Design review of a nanobody against CutA

The target is the cation tolerance protein CutA from unclassified Theionarchaea, possibly a single domain of it. The site takes in two helices, the strands beside them and nearby loops.

Target sequence: MTCGSKEEADTIAKTLLEHRLIACANIFPVSSVYIWKGTVEESQEYSAFMKTEKGKVTSVIEEVKRLHSYEVPDIVEIPLGEGFEPFFQWISEVVQ

Starting nanobody (VHH): QVQLVETGGGLVQAGGSLRLSCAASGSTSSLKLMGWFRQAPGKEREFVATITLRIGVTYYADSVKGRFTISRDNGKNMVYLQMHSLKPEDTAIYYCAAAHGAPRVEHDEYDYWGQGTQVTVSS

This is the structural model for those sequences.
């Protein structure tokens, strides 16, 4: 998920945490480049990696769409492969 | 449809203050953004400030940060722009704008626009 400000990224992430839809979020600044009306534009944005379980993904997407200022926010799932099992167990416990 | 009506423009001396108001009416329940753009004579319309209606996050153009404050009253479908420390460079027509979402909040691709209110800052 990418937002136009840290405040928006923080607020959306905290809302998802309060609803137990995610276990944590890593929020970081990014330099974005993209095409707008046929030209390359640059801006500073804030991205978040949000950790959750598969069963929550649809609910996360719906809530981010509701809250996000962008018309088409970049909400995508990244399925995880192998990992540290206690961390996966912790995620599952938090989003119950 | 959404209708936007600006009030509060006028003439003010440099260093002075004004408060602009924007009332939204019509089908307002799905709006996500309300904000302000301005256009000086001979210039393109530029972003001033916007607020996200669902979560209250504010965005400002660099040229107005620390001087202008945007706020909302969702119960009255009102958005306000409090302007302090006004400069002659702030002279423009100020437009209220609203959207169901925008490609970027600072882009002027908002769905609905008011008629504008003149702000004139004398030196």
């Amino acid at each position: 998920m990418t937002c136009g400000s840290k405040e928006e990224a923080d607020t959306i992430a905290k809302t998802l945490l309060e609803h137990r839809l995610i276990a944590c979020a890593n929020i970081f600044p990014v330099s974005s480049v993209y095409i707008w009306k046929g030209t390359v534009e640059e801006s500073q944005e804030y991205s978040a990696f949000m950790k959750t379980e598969k069963g929550k993904v649809t609910s996360v997407i719906e809530e981010v769409k509701r809250l996000h200022s962008y018309e088409v926010p970049d909400i995508v799932e990244i399925p995880l492969g192998e990992g540290f099992e206690p961390f996966f167990q912790w995620i599952s416990e938090v989003v119950q | 449809q959404v209708q936007l009506v600006e009030t509060g423009g006028g003439l003010v001396q440099a260093g002075g203050s004004l408060r602009l108001s924007c009332a939204a009416s019509g089908s307002t329940s799905s709006l996500k953004l309300m904000g302000w753009f301005r256009q000086a004579p001979g210039k393109e319309r530029e972003f001033v400030a916007t607020i996200t209606l669902r979560i209250g996050v504010t965005y400002y153009a660099d040229s107005v940060k620390g001087r202008f404050t945007i706020s909302r009253d969702n119960g009255k479908n009102m958005v306000y722009l409090q302007m302090h420390s006004l400069k002659p460079e702030d002279t423009a027509i100020y437009y209220c704008a609203a959207a169901h979402g925008a490609p970027r909040v600072e882009h002027d691709e908002y769905d609905y626009w008011g008629q504008g209110t003149q702000v004139t800052v004398s030196s």

All structures and binding effects here come from computation rather than measurement. Numbering runs sequentially along each chain, without an antibody scheme. Each variant is made from the working design, the best so far, and compared with it.

At the start, the binder's CDR1 meets the target around Lys65 to Ser69, CDR2 covers its helical residues from Glu7 to Thr11 along with Arg66 and Leu67, and CDR3 reaches from its Ser69 loop to the strands carrying Tyr34 and Trp36.

Replacing isoleucine 55 with proline in CDR2 makes the predicted interaction weaker. The isoleucine rests against the target's Thr11 and Leu67, while the variant has no reliable pose. Proline's short, backbone-constraining ring may suit neither that patch nor the binder's loop. Isoleucine stays.

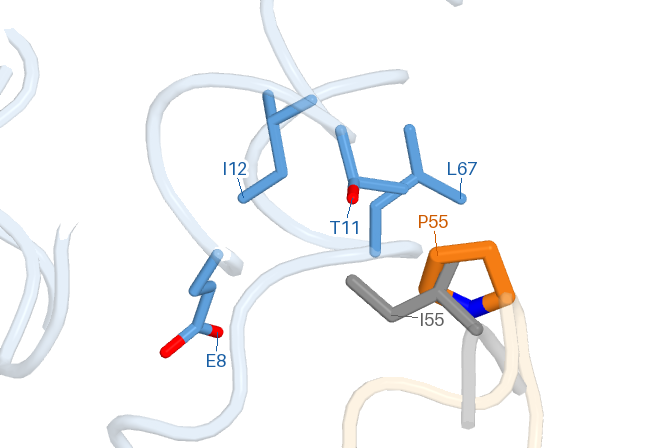
Isoleucine 55 to proline, with the old side chain gray, the new one orange and the target's Glu8, Thr11, Ile12 and Leu67 blue. Here and below, any dashes link polar atoms that lie close in one sampled model; the text follows the consensus of the predictions, so the two can differ.

Under threonine 52 to asparagine, also in CDR2, predicted affinity rises sharply. Threonine only grazes the target's Ser69, whereas asparagine hydrogen bonds to Ser69 and the Leu67 backbone. Its longer reach probably lets it satisfy these polar groups. The binder's Arg54 and Ile55 also gain packing, against the target's Leu67 and Glu8 respectively. This becomes the working design.

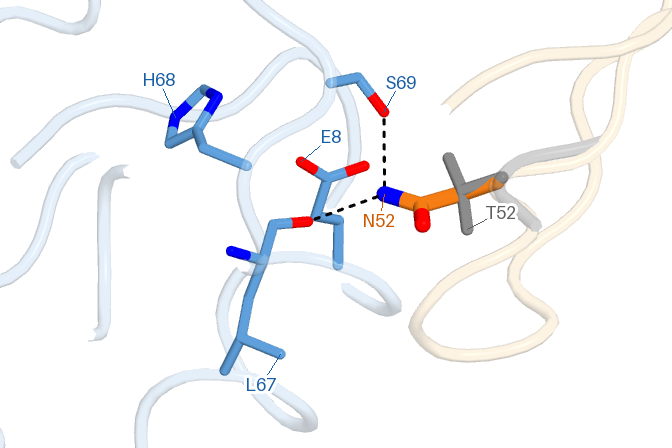
Threonine 52 to asparagine, with the target's Glu8, Leu67, His68 and Ser69.

Tyrosine 59 to histidine in CDR2 is a probable impairment in the model. Tyrosine lies against the target's Gly4 and Ser5 and hydrogen bonds to Ser5 and Glu8. Histidine makes no lasting contact, presumably because its smaller ring falls short. Tyrosine is kept.

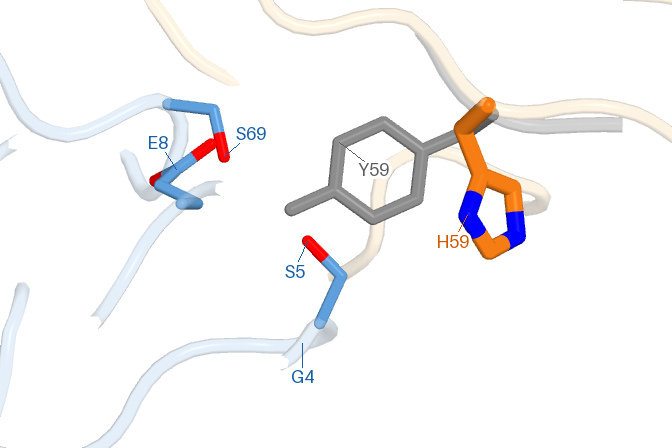
Tyrosine 59 to histidine, with the target's Gly4, Ser5, Glu8 and Ser69.

With tyrosine 59 to glycine, predicted binding weakens greatly. The same packing and hydrogen bonds at the start of the target's helix disappear. Removing the side chain altogether may also loosen CDR2, which could explain the larger penalty. The working design stands.

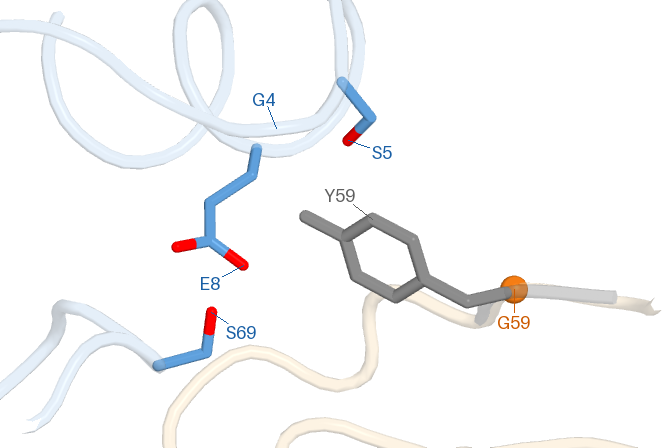
Tyrosine 59 to glycine, with the target's Gly4, Ser5, Glu8 and Ser69.

Together, proline 103 to phenylalanine and valine 105 to isoleucine in CDR3 make the predicted interaction stronger. Proline touches only the target's Trp36, while phenylalanine packs against Tyr34 too, a plausible fit for an aromatic patch. Residue 105 stays marginal, now brushing the target's Tyr70 as well as Ser69. Neither replacement can be credited alone, and both are carried forward.

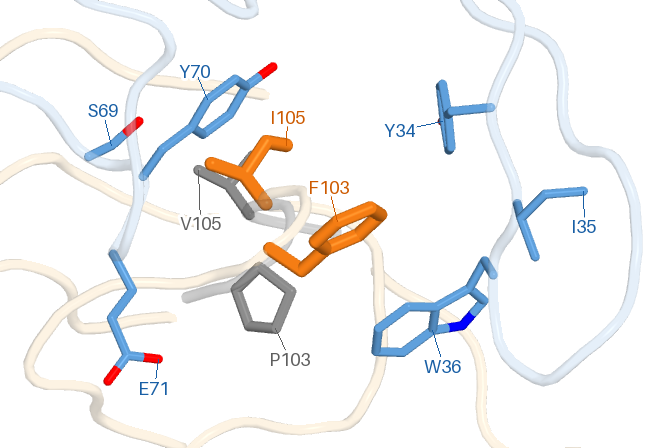
Proline 103 to phenylalanine and valine 105 to isoleucine, with the target's Tyr34, Ile35, Trp36 and Ser69 to Glu71.

Under histidine 107 to leucine in CDR3, computed affinity moves downward. Both side chains pack against the target's Trp36, but only histidine can hydrogen bond to Glu41. Losing that polar partner is the likely cost, and histidine remains.

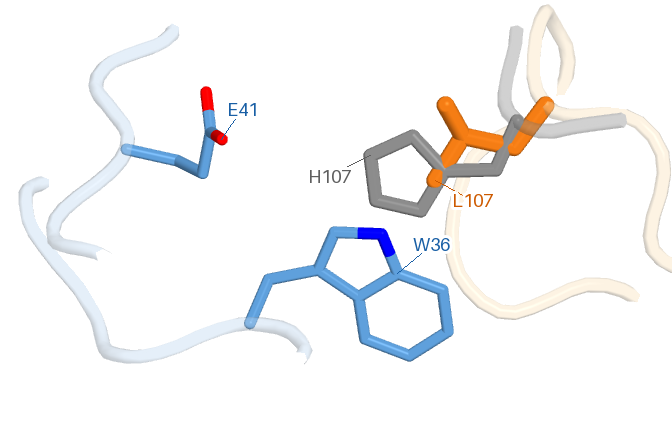
Histidine 107 to leucine, with the target's Trp36 and Glu41.

Glycine 101 to tyrosine in CDR3 is predicted to be a severe impairment. Glycine skims the target's Ser69 to Glu71, and tyrosine adds packing on Tyr70 and Glu71. However, the binder's Lys32 loses its bond to the target's Tyr70 backbone, and its Leu33 comes off Ser69. The ring seems to crowd CDR1 away, so glycine stays.

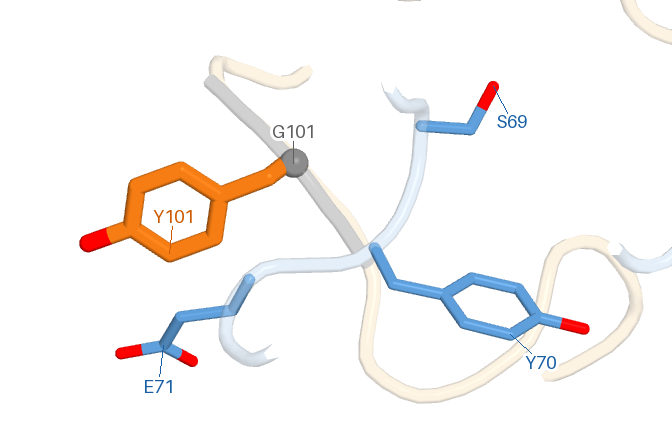
Glycine 101 to tyrosine, with the target's Ser69, Tyr70 and Glu71.

With phenylalanine 103 to leucine, modelled binding weakens. Leucine keeps the target's Trp36 but loses Tyr34, suggesting that hydrophobicity alone cannot replace a broad ring spanning both. Phenylalanine is retained.

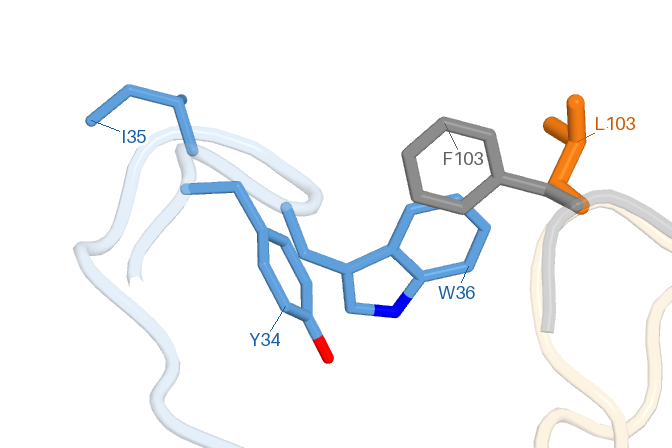
Phenylalanine 103 to leucine, with the target's Tyr34, Ile35 and Trp36.

Combining isoleucine 55 to tyrosine with phenylalanine 103 to aspartate makes the predicted interaction much weaker. No dependable pose emerges. Tyrosine may be too bulky for isoleucine's place against the target's Glu8, Thr11 and Leu67, and aspartate would put a charge against Tyr34 and Trp36. Their effects cannot be separated, and neither is kept.

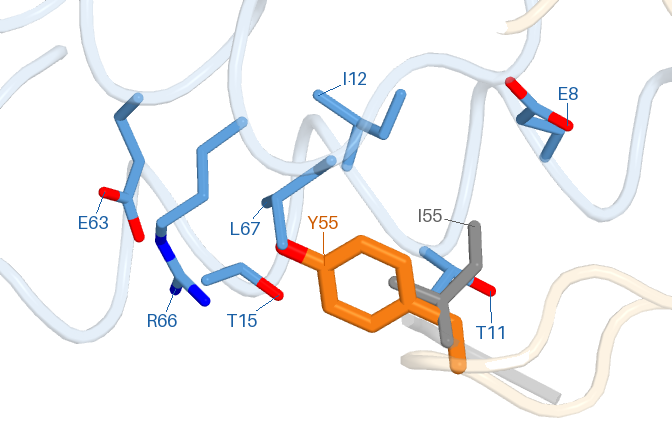
Isoleucine 55 to tyrosine, laid onto the earlier design's pose, with target residues including Glu8, Thr11, Arg66 and Leu67.

Under isoleucine 105 to methionine, predicted affinity moves upward. Isoleucine brushes the target's Ser69 and Tyr70, and methionine has no stable contact, so direct contacts do not explain the gain. The loops may settle differently: the binder's Asn52 regains a bond to the target's Ser69 that lapsed with the replacements at 103 and 105, Arg54 bonds to the target's Arg66 backbone, and Phe103 reaches its Tyr70. Meanwhile the binder's Ala102 loses a backbone bond to the target's Glu71, and Arg104 loses its salt bridge to the target's Glu45. Methionine joins the working design.

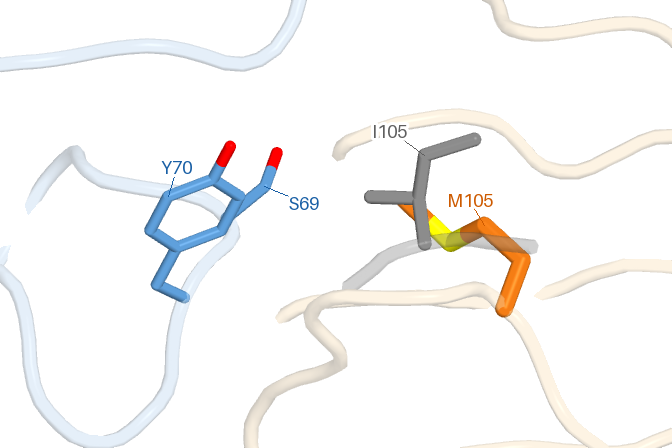
Isoleucine 105 to methionine, with the target's Ser69 and Tyr70.

Lysine 32 to tyrosine in CDR1 is a probable major impairment in the model. Lysine hydrogen bonds to the target's backbone at Lys65, His68 and Tyr70. Tyrosine keeps only the Lys65 bond and packs on Arg66. A neutral hydroxyl likely serves this cluster of carbonyls less well than a charged amine. Lysine stays.

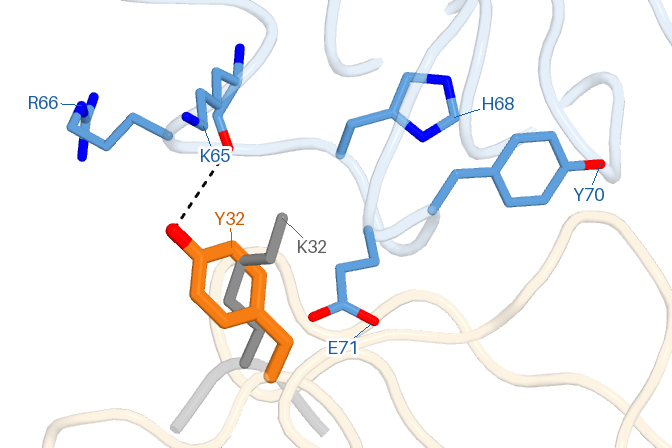
Lysine 32 to tyrosine, with the target's Lys65, Arg66, His68, Tyr70 and Glu71.

With lysine 32 to aspartate, predicted binding weakens drastically, and the complex cannot be placed reliably. Aspartate is short, negative and unable to donate hydrogen bonds, so it is probably mismatched with the backbone oxygens that lysine engages. It is discarded.

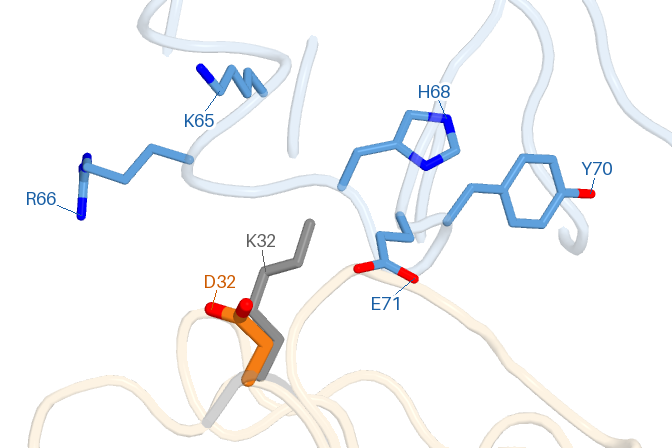
Lysine 32 to aspartate, laid onto the earlier design's pose, with the target's Lys65, Arg66, His68, Tyr70 and Glu71.

Pairing lysine 32 to arginine with isoleucine 55 to asparagine makes the computed interaction far weaker. Arginine keeps the target's Lys65 and Tyr70 backbone but misses His68. Asparagine trades isoleucine's packing for hydrogen bonds to the target's Glu8 and Leu67 backbone, and the binder's Tyr59 loses its Gly4 packing and Ser5 bond. Either replacement could be responsible, and both are dropped.

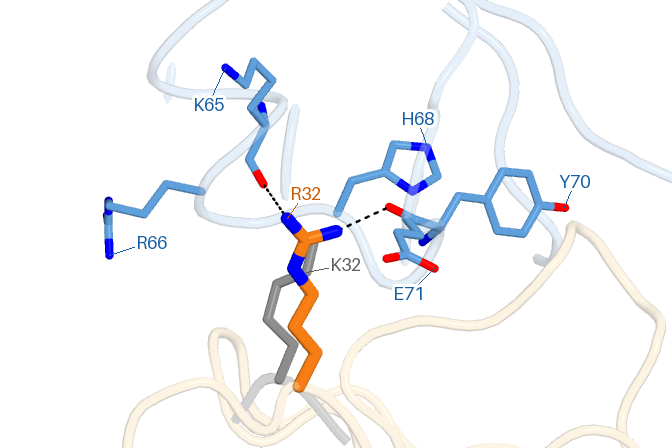
Lysine 32 to arginine, with the target's Lys65, Arg66, His68, Tyr70 and Glu71.

Under isoleucine 55 to phenylalanine plus phenylalanine 103 to isoleucine, predicted affinity falls steeply, leaving no trustworthy pose. The swap preserves hydrophobicity, which suggests that shape matters. A ring may crowd the target's helices, or a branched chain may fail to span its Tyr34, Trp36 and Tyr70. The working design is unchanged.

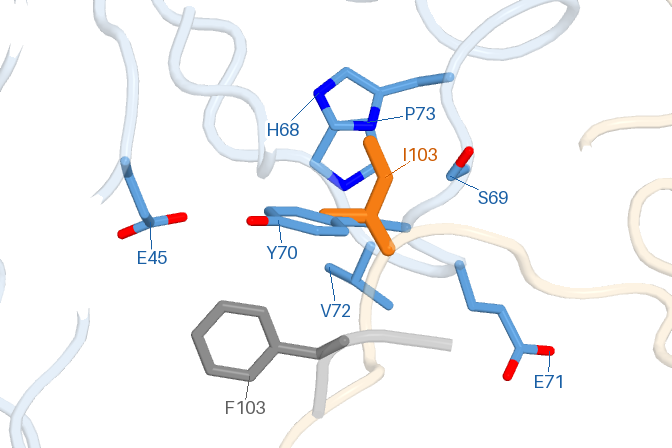
Phenylalanine 103 to isoleucine, laid onto the earlier design's pose, with target residues including Glu45, Ser69, Tyr70 and Glu71.

Tyrosine 59 to asparagine is a large predicted impairment. Like histidine and glycine, asparagine holds no steady contact where tyrosine meets the target's Gly4, Ser5 and Glu8. Hydrogen-bonding ability apparently counts for little without the reach, and tyrosine remains.

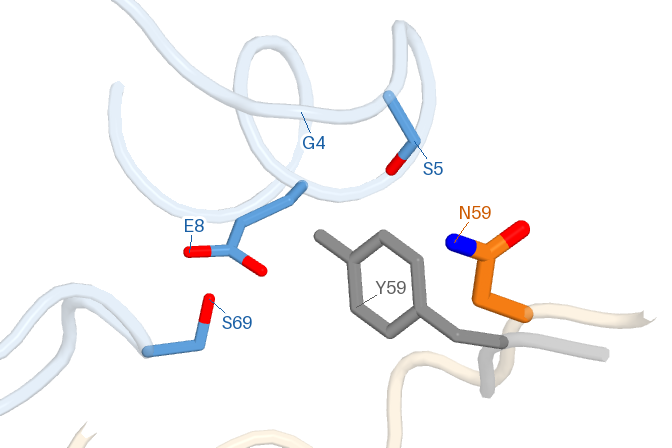
Tyrosine 59 to asparagine, with the target's Gly4, Ser5, Glu8 and Ser69.

With arginine 104 to lysine in CDR3, predicted binding holds about steady. In the working design, arginine hydrogen bonds to the target's Tyr34, packs on Trp36 and forms a salt bridge with Glu41. Lysine does all of this and also packs on Tyr34, so either long, positive side chain seems adequate. With no clear gain, arginine stays.

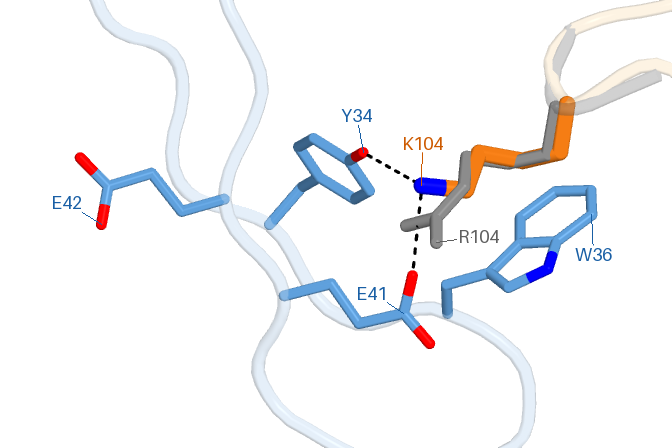
Arginine 104 to lysine, with the target's Tyr34, Trp36, Glu41 and Glu42.

Asparagine 52 to phenylalanine together with tyrosine 59 to arginine makes the predicted interaction far weaker, with no credible pose. Phenylalanine cannot make asparagine's bonds to the target's Leu67 and Ser69, and arginine lacks the ring that lies on Gly4 and Ser5. Either loss may contribute, and neither replacement is adopted.

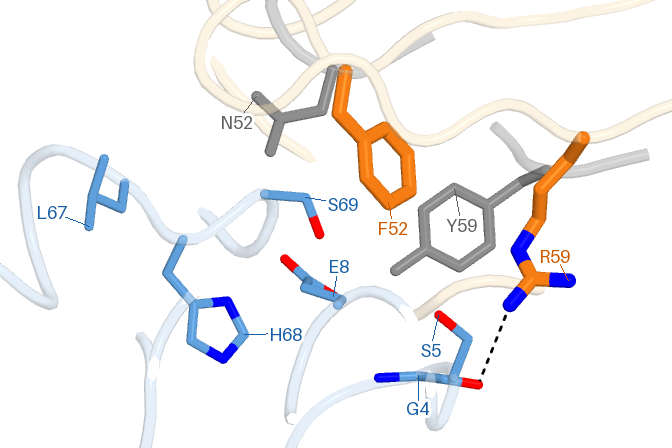
Asparagine 52 to phenylalanine and tyrosine 59 to arginine, with the target's Gly4, Ser5, Glu8 and Leu67 to Ser69.

Under arginine 104 to serine and glutamate 106 to arginine, both in CDR3, computed affinity drops sharply. Serine gives up the target's Tyr34, Trp36 and Glu41 and touches Tyr70 instead. The new Arg106 pairs with the target's Glu41 and bonds to its Glu42 backbone, but glutamate's contacts with Trp36 and Lys37 vanish, as does the binder's Asp108 salt bridge to Lys37. Charge placement probably matters here, though the two effects are entangled. The pair is set aside.

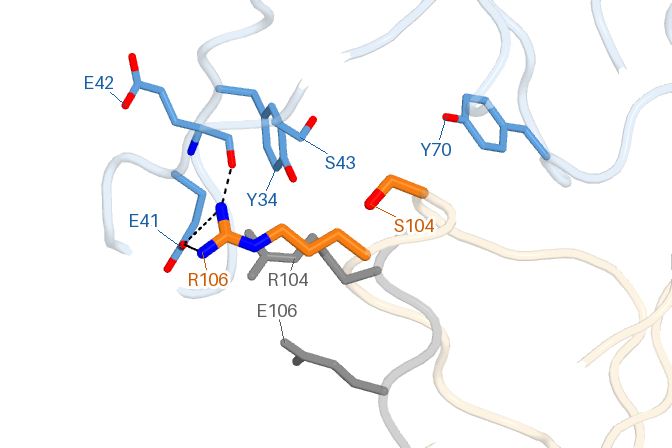
Arginine 104 to serine and glutamate 106 to arginine, with the old binder laid onto the new pose and the target's Tyr34, Glu41, Glu42, Ser43 and Tyr70.

Alanine 102 to asparagine in CDR3 is a probable impairment in the model. Residue 102 keeps its backbone bond to the target's Ser69 and adds one to Glu71. However, the binder's Asn52, Arg54 and Arg104 lose hydrogen bonds to the target's Ser69, Arg66 and Tyr34 respectively, perhaps because the larger side chain shifts the fit. Alanine is kept.

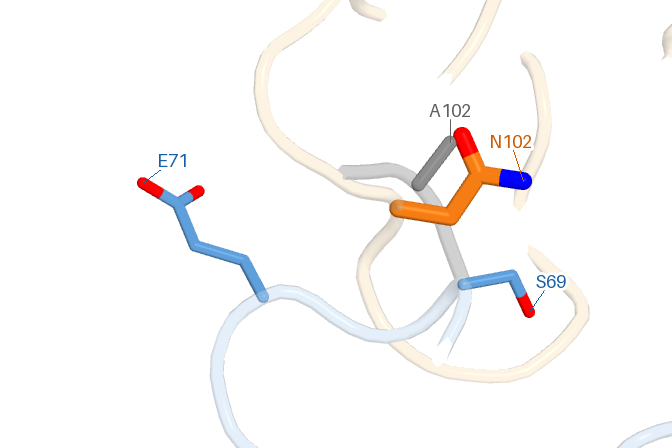
Alanine 102 to asparagine, with the target's Ser69 and Glu71.

The best design overall carries threonine 52 to asparagine, proline 103 to phenylalanine and valine 105 to methionine. It is predicted to bind far better than the start, with a confidently modelled interface.

Final sequence: QVQLVETGGGLVQAGGSLRLSCAASGSTSSLKLMGWFRQAPGKEREFVATINLRIGVTYYADSVKGRFTISRDNGKNMVYLQMHSLKPEDTAIYYCAAAHGAFRMEHDEYDYWGQGTQVTVSS

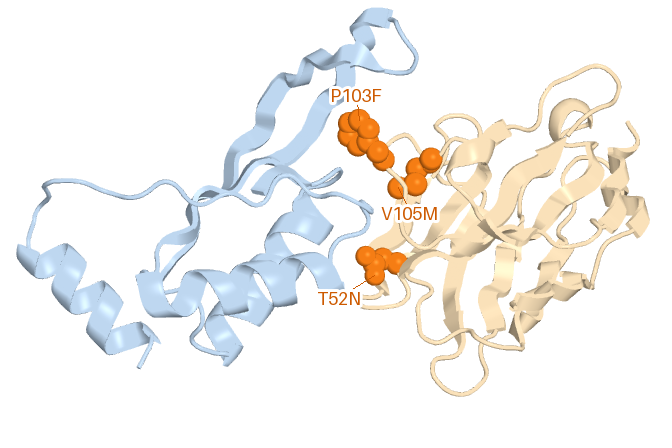
The whole final complex, with the target pale blue, the binder pale orange and side chains that differ from the start as orange spheres.

Against this target, the predictions favor a binder that satisfies the loop following the Lys65 to Leu67 helix end, with lysine at 32 for the backbone carbonyls and asparagine at 52 for Leu67 and Ser69. They favor tyrosine at 59 to reach the target's Gly4, Ser5 and Glu8, and isoleucine at 55 against its helices, although only proline is tested alone there.

In CDR3, they favor phenylalanine at 103 on the target's Tyr34, Trp36 and Tyr70, arginine or lysine at 104 facing its Glu41, and methionine at 105, apparently for an indirect effect. The binder's acidic residues at 106 and 108 pair with the target's Lys37 in the final model. Histidine at 107 is preferred to leucine, though it has no steady contact in that model. The predictions argue against tyrosine or aspartate at 32, shorter side chains at 59 and added bulk at 101 or 102, where new local contacts come with losses elsewhere in the interface.